Engineer: The target is the putative monooxygenase YcnE, and the site is a largely helical surface with adjoining strands and a loop.

Target sequence: MIKIIAKNFVKKDKIEEVLKLSKELVEATVKEEGCISYEMYQDVKDNTILTMIETWENKETLTLHSQSEHFQRIVPTMSVFMEKPTEMNVYNKVL

The starting antibody Fv: VH: QVQLKQSGPGLVQPGGSLSITCTVSGFFSLLLPIHWVRQSPGKGLEWLGVIILRGRTIYNTPFTSRLSINKDNSKSQVFFKMNSLQSNDTAIYYCARDANVYEPVIAYWGQGTLVTVSA VL: DIQMTQSPVILSVSPGERVSFSCRASQSTNLPAHWYQQRTNGSPRLLIKYNNFLESGIPSRFSGSGSGTDFTLSINSVESEDIADYYCQQRYLFPSTFGAGTKLELK

Here is the predicted structure of the unmutated complex.
């Protein structure tokens, strides 16, 4: 199992646009082979921080997601709404 | 640490074939797209194609009839083959990989392979 | 296919000058551009990703801007180590395409 925490730093006037694109991304992603969970969370102290928390069966299913049509179309277009690059961490489950 | 190390010949006769092996290290290895780009004085940087997960390839249109990209995941190697080389195929050939699983931008480059086509 | 047109072909500058590199896409997309530096005998080096994000390890004198069809790379105070060829790229609409490059040279 692979866990992803992808923290997005959204421009303060672009939160609704990112949420709209992210909804489309989530709806497509949850149908993918090997997607165990795929949910976006908003930081309670800073509403411009939108974090995707994901669980994938393995490394291959994670990389299939990153190469999917919906990812390749949606994620690069969201990049212009970000204040800085996404902070992404990849974890193996150890317990 | 991501490193791309290239091999292959430096000299090809007209009509001959070019073969380059690119060895890719790092956590994702060949699970991320591996691009091939060449560079010549007349055309600058020219994208030739990409091999993605499960061996699917996309080639730049002029090269579809003579370019073949394959990989062996167990060896962490990508194999570039181009046939029917002519003098205008003289170039430096690069393999390159996307930055990260969520960063589809070419960021890691091999050292390049100079290929000279001469009679 | 999307053409990336860079101008000028050559920029001749003195150290400390501000310079800008222009890149134009043949059609408008909602997709970002990337910028690469290539020094003599070196491989391309990613400088700016997603129009305006500085790659890790790149000096802060480099910046990027633009959207749609018009993209700009800037160096706010040129240093001698910045003498190189500079390329813009669109990666996403295959075939991926690079601009023809702009050479930065010393006066």
């Amino acid at each position: 199992m692979i866990k992803i925490i992808a923290k997005n730093f959204v421009k303060k006037d672009k939160i609704e646009e990112v949420l709209k694109l992210s909804k489309e991304l989530v709806e497509a992603t949850v149908k993918e082979e090997g997607c165990i969970s795929y949910e976006m969370y908003q930081d309670v102290k800073d509403n411009t921080i939108l974090t995707m928390i994901e669980t994938w069966e393995n490394k291959e299913t994670l990389t299939l997601h990153s190469q999917s049509e919906h990812f390749q179309r949606i994620v690069p277009t969201m990049s212009v709404f970000m204040e800085k690059p996404t902070e992404m961490n990849v974890y193996n489950k150890v317990l | 640490q991501v490193q791309l190390k290239q091999s292959g010949p430096g000299l090809v006769q007209p009509g001959g074939s070019l073969s380059i092996t690119c060895t890719v290290s790092g956590f994702f290895s060949l699970l991320l797209p591996i691009h091939w780009v060449r560079q010549s004085p007349g055309k600058g940087l020219e994208w030739l194609g990409v091999i993605i997960l499960r061996g699917r390839t996309i080639y730049n249109t002029p090269f579809t009839s003579r370019l073949s990209i394959n990989k062996d995941n167990s060896k962490s190697q990508v194999f570039f083959k181009m046939n029917s080389l002519q003098s205008n195929d003289t170039a430096i050939y690069y393999c390159a990989r996307d930055a990260n699983v969520y960063e589809p931008v070419i960021a890691y480059w091999g050292q390049g392979t100079l290929v000279t086509v001469s009679a | 296919d999307i053409q990336m047109t860079q101008s000028p072909v050559i920029l001749s500058v003195s150290p400390g000058e501000r310079v800008s590199f222009s890149c134009r896409a043949s059609q408008s997309t909602n997709l970002p551009a990337h910028w690469y530096q290539q020094r003599t005998n070196g491989s391309p080096r990613l400088l700016i990703k997603y129009n305006n994000f500085l790659e890790s390890g790149i000096p802060s004198r480099f910046s990027g801007s633009g959207s749609g069809t018009d993209f700009t790379l800037s160096i706010n105070s040129v240093e001698s180590e910045d003498i190189a060829d500079y390329y813009c790229q669109q990666r996403y609409l295959f075939p991926s395409t690079f601009g023809a490059g702009t050479k930065l040279e010393l006066k």

Analyst: Every structure and binding change here is computed by a model, not measured. Numbering runs sequentially along each chain. Antibody residues carry VH or VL, and unlabelled residues are the target's.

Engineer: The first step is VH Y102R, in CDR-H3. What happens?

Analyst: Predicted binding is about the same, so the start remains the reference, our best design so far. Tyrosine hydrogen-bonds to E54 and lies among I4, L62, H65, S66, F71 and M88. Arginine keeps F71 and M88, reaches A6 and forms a salt bridge with E54, which may offset the lost packing.

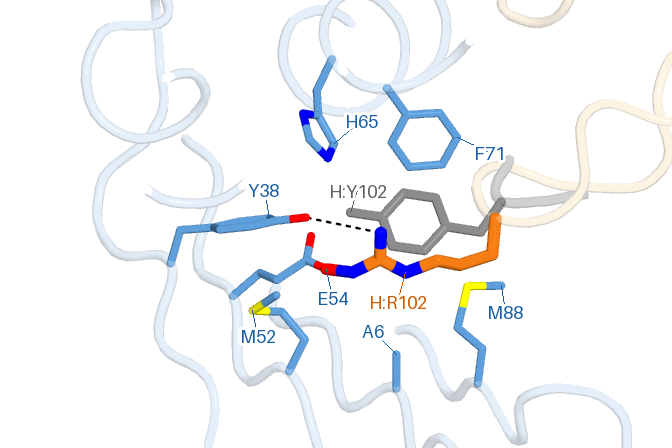
VH Y102R near E54, F71 and M88, with the old side chain gray, the new one orange and target residues blue. Throughout, dashed lines are the polar contacts of just the one model drawn; the text goes by what most predictions agree on, which may be fewer bonds.

Engineer: What about VL N30G with VL A33V, in CDR-L1?

Analyst: A predicted gain, and this becomes the reference. Asparagine grazes T77, glycine grazes T77 and V80, and VL position 33 has no steady contact either way. Nearby VL P32 gains V80, while VH F27 loses K59. The loop may settle better against the helix, but neither mutation can be credited alone.

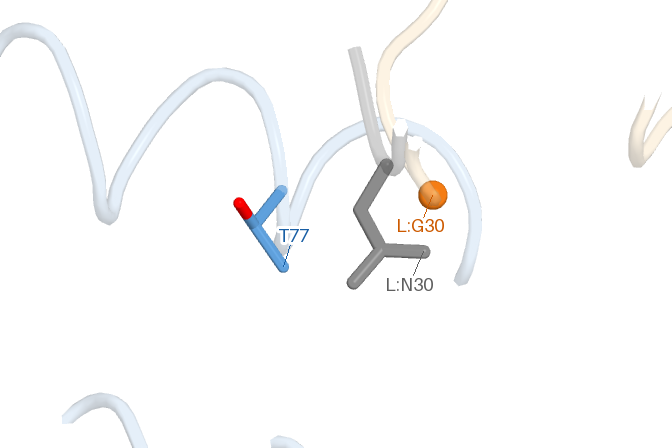
VL N30G beside T77.

Engineer: And VH R54V, VH V101K and VL F53Y together?

Analyst: Predicted binding is far weaker. In the reference, VH R54 in CDR-H2 forms salt bridges with E33 and E60, VH V101 rests against L62 and T63, and VL F53 in CDR-L2 covers the loop from M82 to P85. The variant cannot be placed reliably, so lost charge pairing or a poorly accommodated lysine are only possible causes.

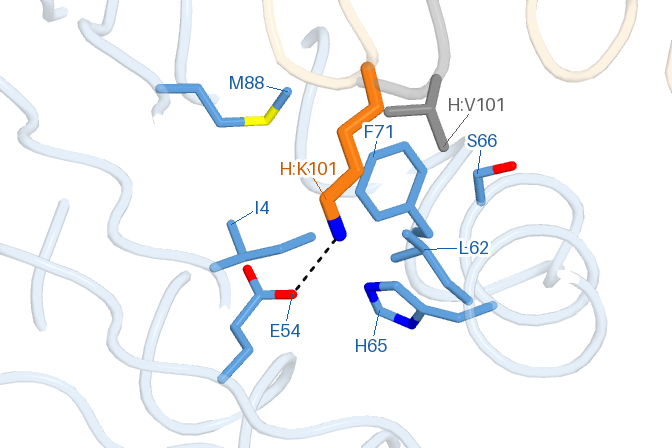
VH V101K with L62, H65, S66 and M88.

Engineer: How do VH V101A and VL Y50F fare?

Analyst: Predicted affinity holds level, and the reference stays. Alanine gives up L62 and T63 but keeps the backbone hydrogen bond to S66. Phenylalanine meets S79 as tyrosine does, suggesting that neither the hydroxyl nor the valine's bulk is essential.

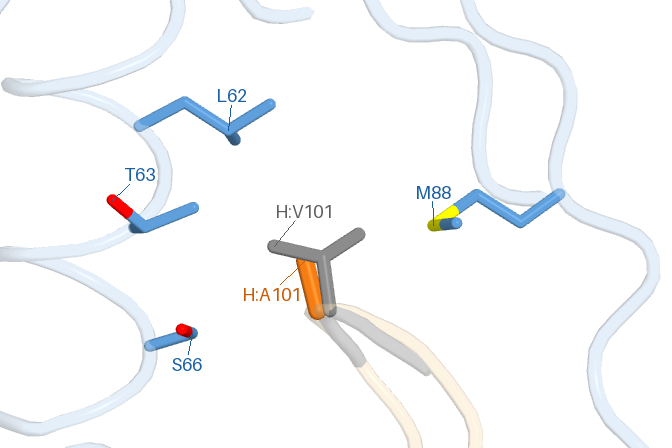
VH V101A near L62, T63 and S66.

Engineer: Suppose VH L53F, in CDR-H2, accompanies VH Y102R?

Analyst: That brings a predicted loss. Phenylalanine keeps leucine's contacts with E60, T63, L64 and Q67, and arginine again pairs with E54, but VH R54 loses both salt bridges. Since VH Y102R alone is neutral in the starting design, the larger ring may be disturbing its neighbour, though the combination could be responsible.

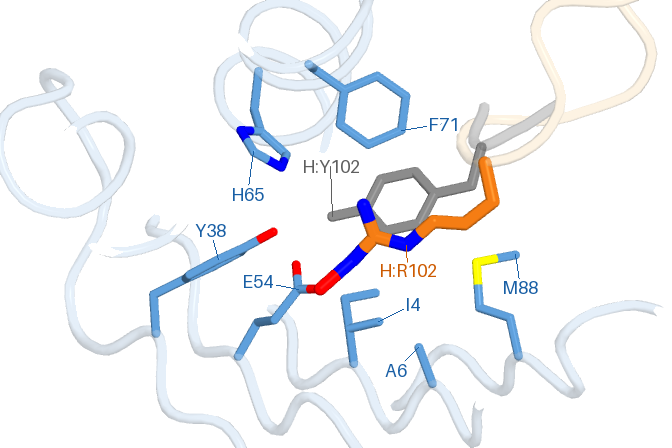
VH Y102R among E54, H65, F71 and M88.

Engineer: What comes of VH R54I with VL G30N?

Analyst: Predicted affinity decreases sharply. Isoleucine has no steady contact, whereas arginine pairs with E33 and E60 and leans on L64. With asparagine restored, VL position 30 no longer grazes the target, and VL P32 loses V80. Removing a positive charge beside two glutamates is a plausible cost, but the reversion may contribute.

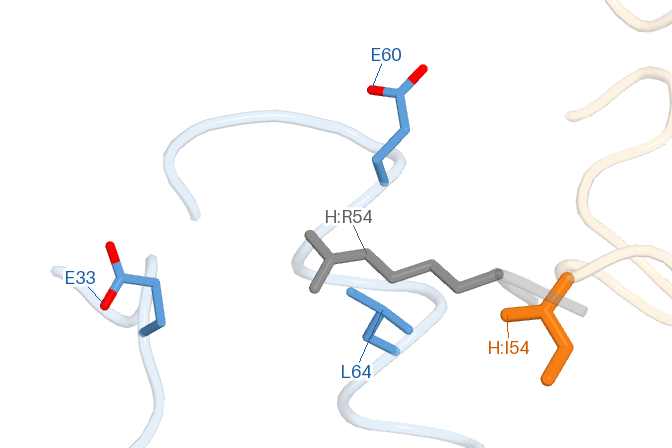
VH R54I with E33, E60 and L64.

Engineer: Next are VL N51P in CDR-L2 and VL R91P in CDR-L3.

Analyst: Binding is predicted to weaken. VL P51 exchanges a faint touch on V80 for packing against S79, and VL P91 loses arginine's slight contact with Q72. VL P32 also leaves P76 and V80. Proline restricts the backbone, so these mutations may reshape the surrounding loops.

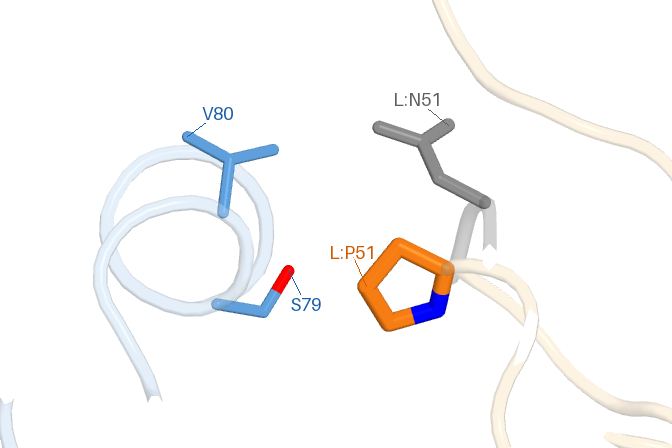
VL N51P beside S79 and V80.

Engineer: What do VH F28W, in CDR-H1, and VL F53Y do?

Analyst: They leave predicted binding essentially unchanged and are not kept. Tryptophan adds L62 to the contacts with K59 and T63. Tyrosine still lies against K84 and P85, trading the other loop packing for hydrogen bonds to the backbone of S79 and M82. That looks like an even exchange.

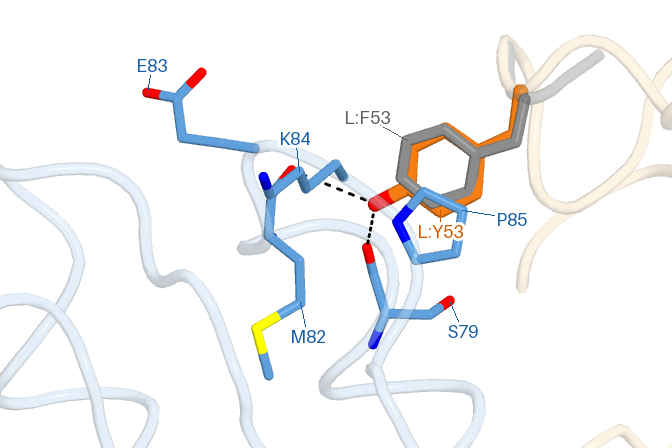
VL F53Y with S79 and the loop from M82 to P85.

Engineer: And VH F28L, VH G55D and VL N52S?

Analyst: Predicted binding is stronger, and all three enter the reference. Leucine loses phenylalanine's contacts with K59 and T63, and the other two positions, in CDR-H2 and CDR-L2, have no steady contact before or after. VH P104 gains F71, while VH V101 loses L62 and T63. These contacts do not readily explain the gain.

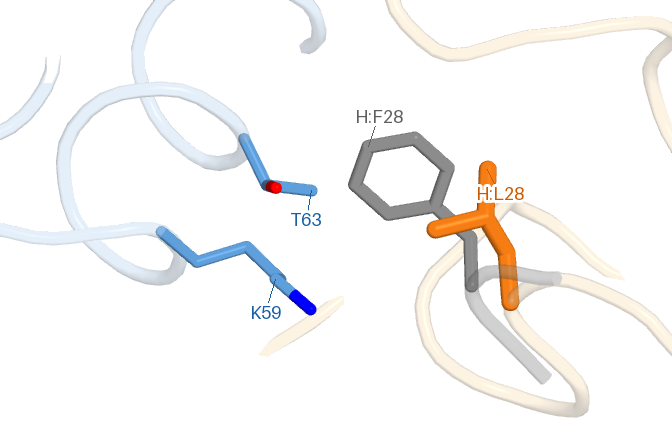
VH F28L near K59 and T63.

Engineer: How about VL P32R with VL F53N?

Analyst: A large predicted loss. The reference sets proline against P76 and V80, and phenylalanine along M82 to P85. The variant has no trustworthy modelled placement, but two polar replacements probably suit these packing surfaces poorly.

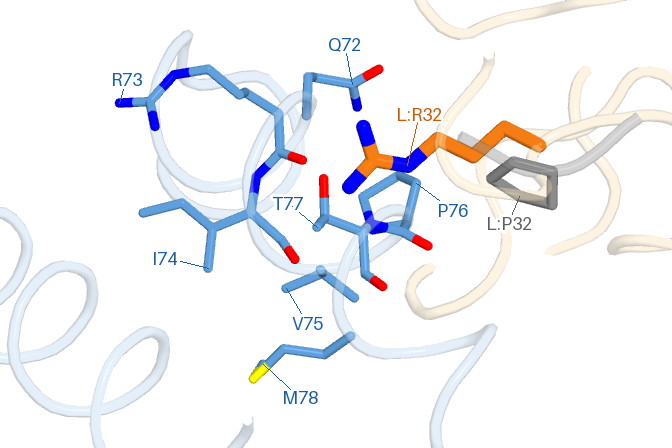
VL P32R, overlaid on the earlier design's pose, near R73, P76 and T77.

Engineer: What does VL P95R, in CDR-L3, do alone?

Analyst: Predicted affinity increases, making this the reference. Neither residue contacts the target steadily, but VL L93 gains Q72 and R73 and VL F94 gains Q67, while VL L31 and VL Y92 leave P76. Replacing proline may free the loop to present its neighbouring side chains to the helices.

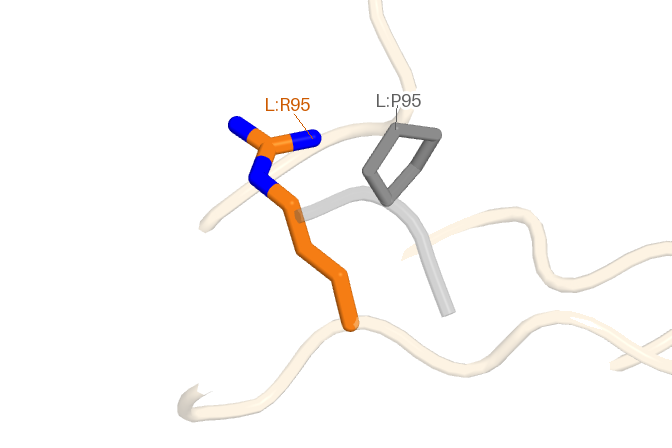
VL P95R, with no target residue close enough to draw.

Engineer: Then VH P33N, VH L53I and VL N51V?

Analyst: Predicted binding weakens. In CDR-H1, asparagine replaces proline's packing against Q67 with a hydrogen bond. Isoleucine keeps leucine's contacts and adds packing with E60 and Q67, while VL position 51 still only skims V80. The added contacts leave the loss unexplained.

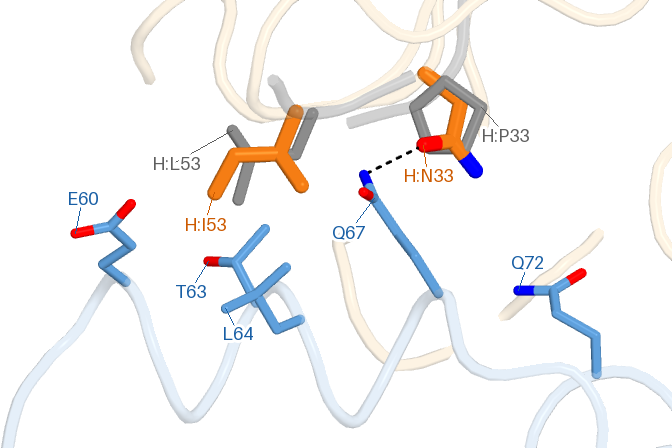
VH L53I and VH P33N near E60, T63, L64 and Q67.

Engineer: What follows from VH P104L, VL F53L and VL F94L?

Analyst: A decrease in predicted affinity. In CDR-H3, VH L104 adds Q72 to proline's F71 and P76. However, VL L53 retains only P85 of the target loop, and VL L94 keeps Q72 but loses Q67. Broad aromatic rings may cover these surfaces better than leucine, although no mutation is isolated.

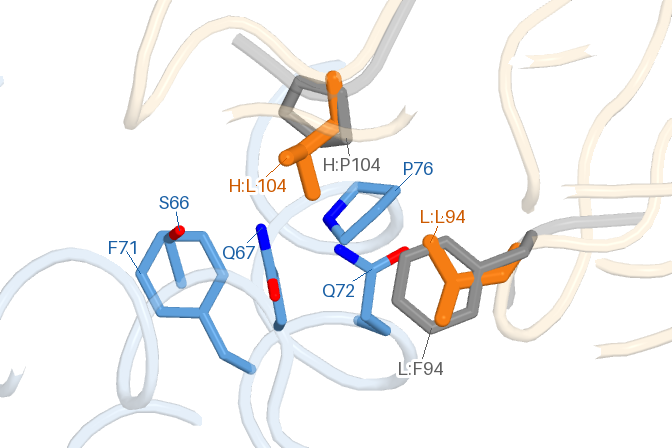
VH P104L and VL F94L with Q67, F71, Q72 and P76.

Engineer: And VH I52V, in CDR-H2?

Analyst: No appreciable predicted change, so the reference stands. Both side chains only brush Q67, so trimming one carbon probably matters little. A new hydrogen bond from VH R56 to the Q67 backbone brings no evident benefit.

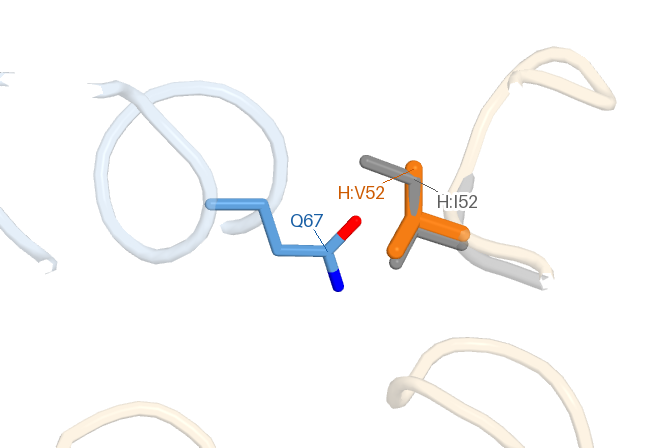
VH I52V beside Q67.

Engineer: What about VH Y102E?

Analyst: Predicted affinity is much the same, and tyrosine stays. Glutamate keeps F71 and M88 but loses tyrosine's other contacts and puts a negative charge near E54, while VH V101 regains L62. The contacts do not explain why that repulsion is tolerated. With arginine also neutral alone, pairing with E54 seems dispensable.

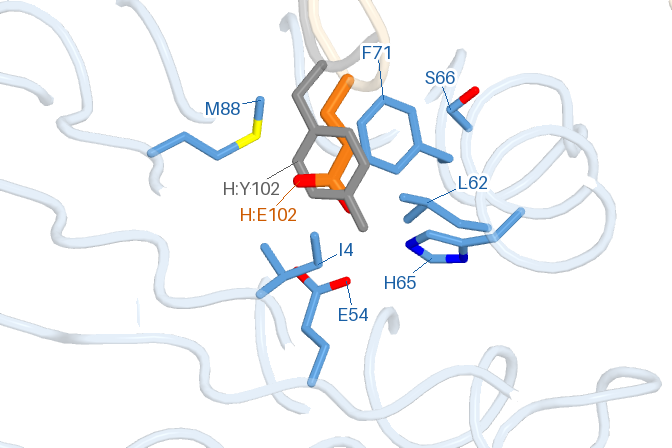
VH Y102E near E54, F71 and M88.

Engineer: How do VH L31R, VH L32Y and VL N51Y turn out?

Analyst: They give weaker predicted binding. In CDR-H1, arginine keeps the backbone hydrogen bond to Q67 but loses leucine's contact with K59, and VH position 32 still just grazes Q67. VL Y51 sits more firmly against V80, while VH Y102 loses its packing with E54. A positive charge near K59 may be unfavorable, though the tyrosines could also matter.

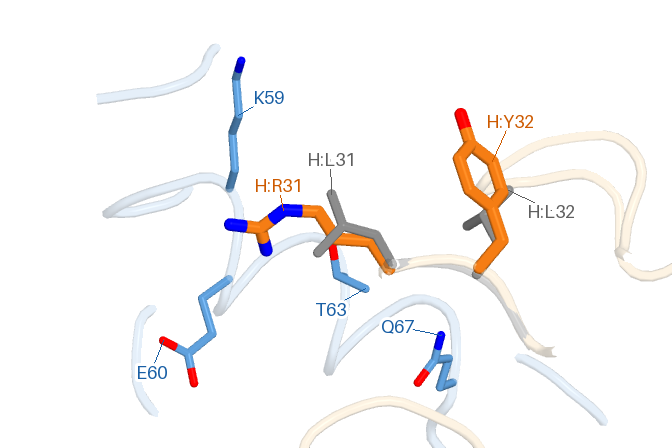
VH L31R and VH L32Y with K59, T63 and Q67.

Engineer: And VH L31H with VL F94M?

Analyst: Predicted binding hardly moves, and neither is adopted. Histidine preserves the K59 contact and the backbone bond to Q67. Methionine spans Q67 and Q72 as phenylalanine does, so reach may matter more there than aromaticity.

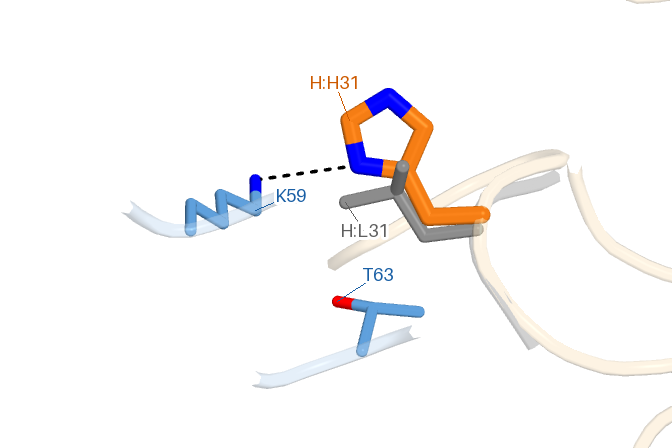
VH L31H near K59 and T63.

Engineer: What happens with VH I52L and VL R91Q?

Analyst: The prediction is level, leaving the reference in place. Leucine brushes Q67 just as isoleucine does. Glutamine loses arginine's hydrogen bond to Q72, perhaps offset by VH L53 reaching E60 and VL Y92 reaching R73.

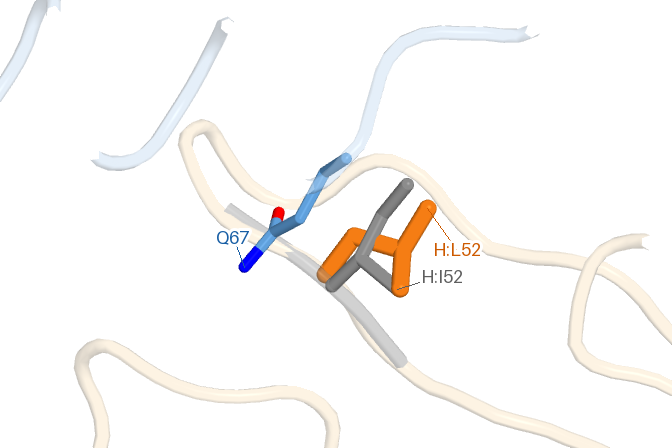
VH I52L beside Q67.

Engineer: Which design is best overall?

Analyst: The one carrying VH F28L and VH G55D with VL N30G, VL A33V, VL N52S and VL P95R. Its predicted binding is far stronger than the start's, and its interface is modelled with confidence.

Its sequence: VH: QVQLKQSGPGLVQPGGSLSITCTVSGFLSLLLPIHWVRQSPGKGLEWLGVIILRDRTIYNTPFTSRLSINKDNSKSQVFFKMNSLQSNDTAIYYCARDANVYEPVIAYWGQGTLVTVSA VL: DIQMTQSPVILSVSPGERVSFSCRASQSTGLPVHWYQQRTNGSPRLLIKYNSFLESGIPSRFSGSGSGTDFTLSINSVESEDIADYYCQQRYLFRSTFGAGTKLELK

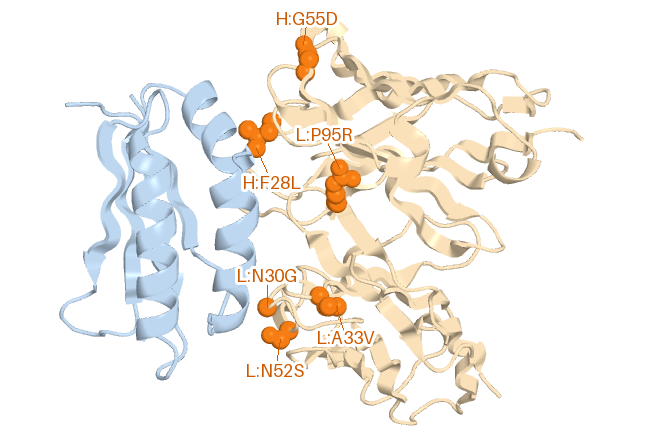
The final complex, with the target pale blue, the binder pale orange and side chains that differ from the start as orange spheres.

Engineer: So what does this target want from a binder?

Analyst: Along K59 to Q67, the predictions favor packing from VH L31, VH P33 and VH L53, a positive VH R54 beside E60, and backbone hydrogen bonds from VH L31 and VH L53 to Q67 and from VH V101 to S66. VH position 102 reaches F71 and M88 as tyrosine, arginine or glutamate. Further along, the favored design sets compact prolines, VH P104 and VL P32, against P76, an aromatic ring at VL position 53 on the M82 to P85 loop, and sizeable nonpolar residues at VL positions 93 and 94 around Q72.

The predicted gains come from mutations with little direct contact, probably through loop shape. The predictions disfavor combinations that remove VH R54 or VL P32, replace VH L53, strip the ring from VL position 53, put arginine near K59, or add prolines at VL positions 51 and 91.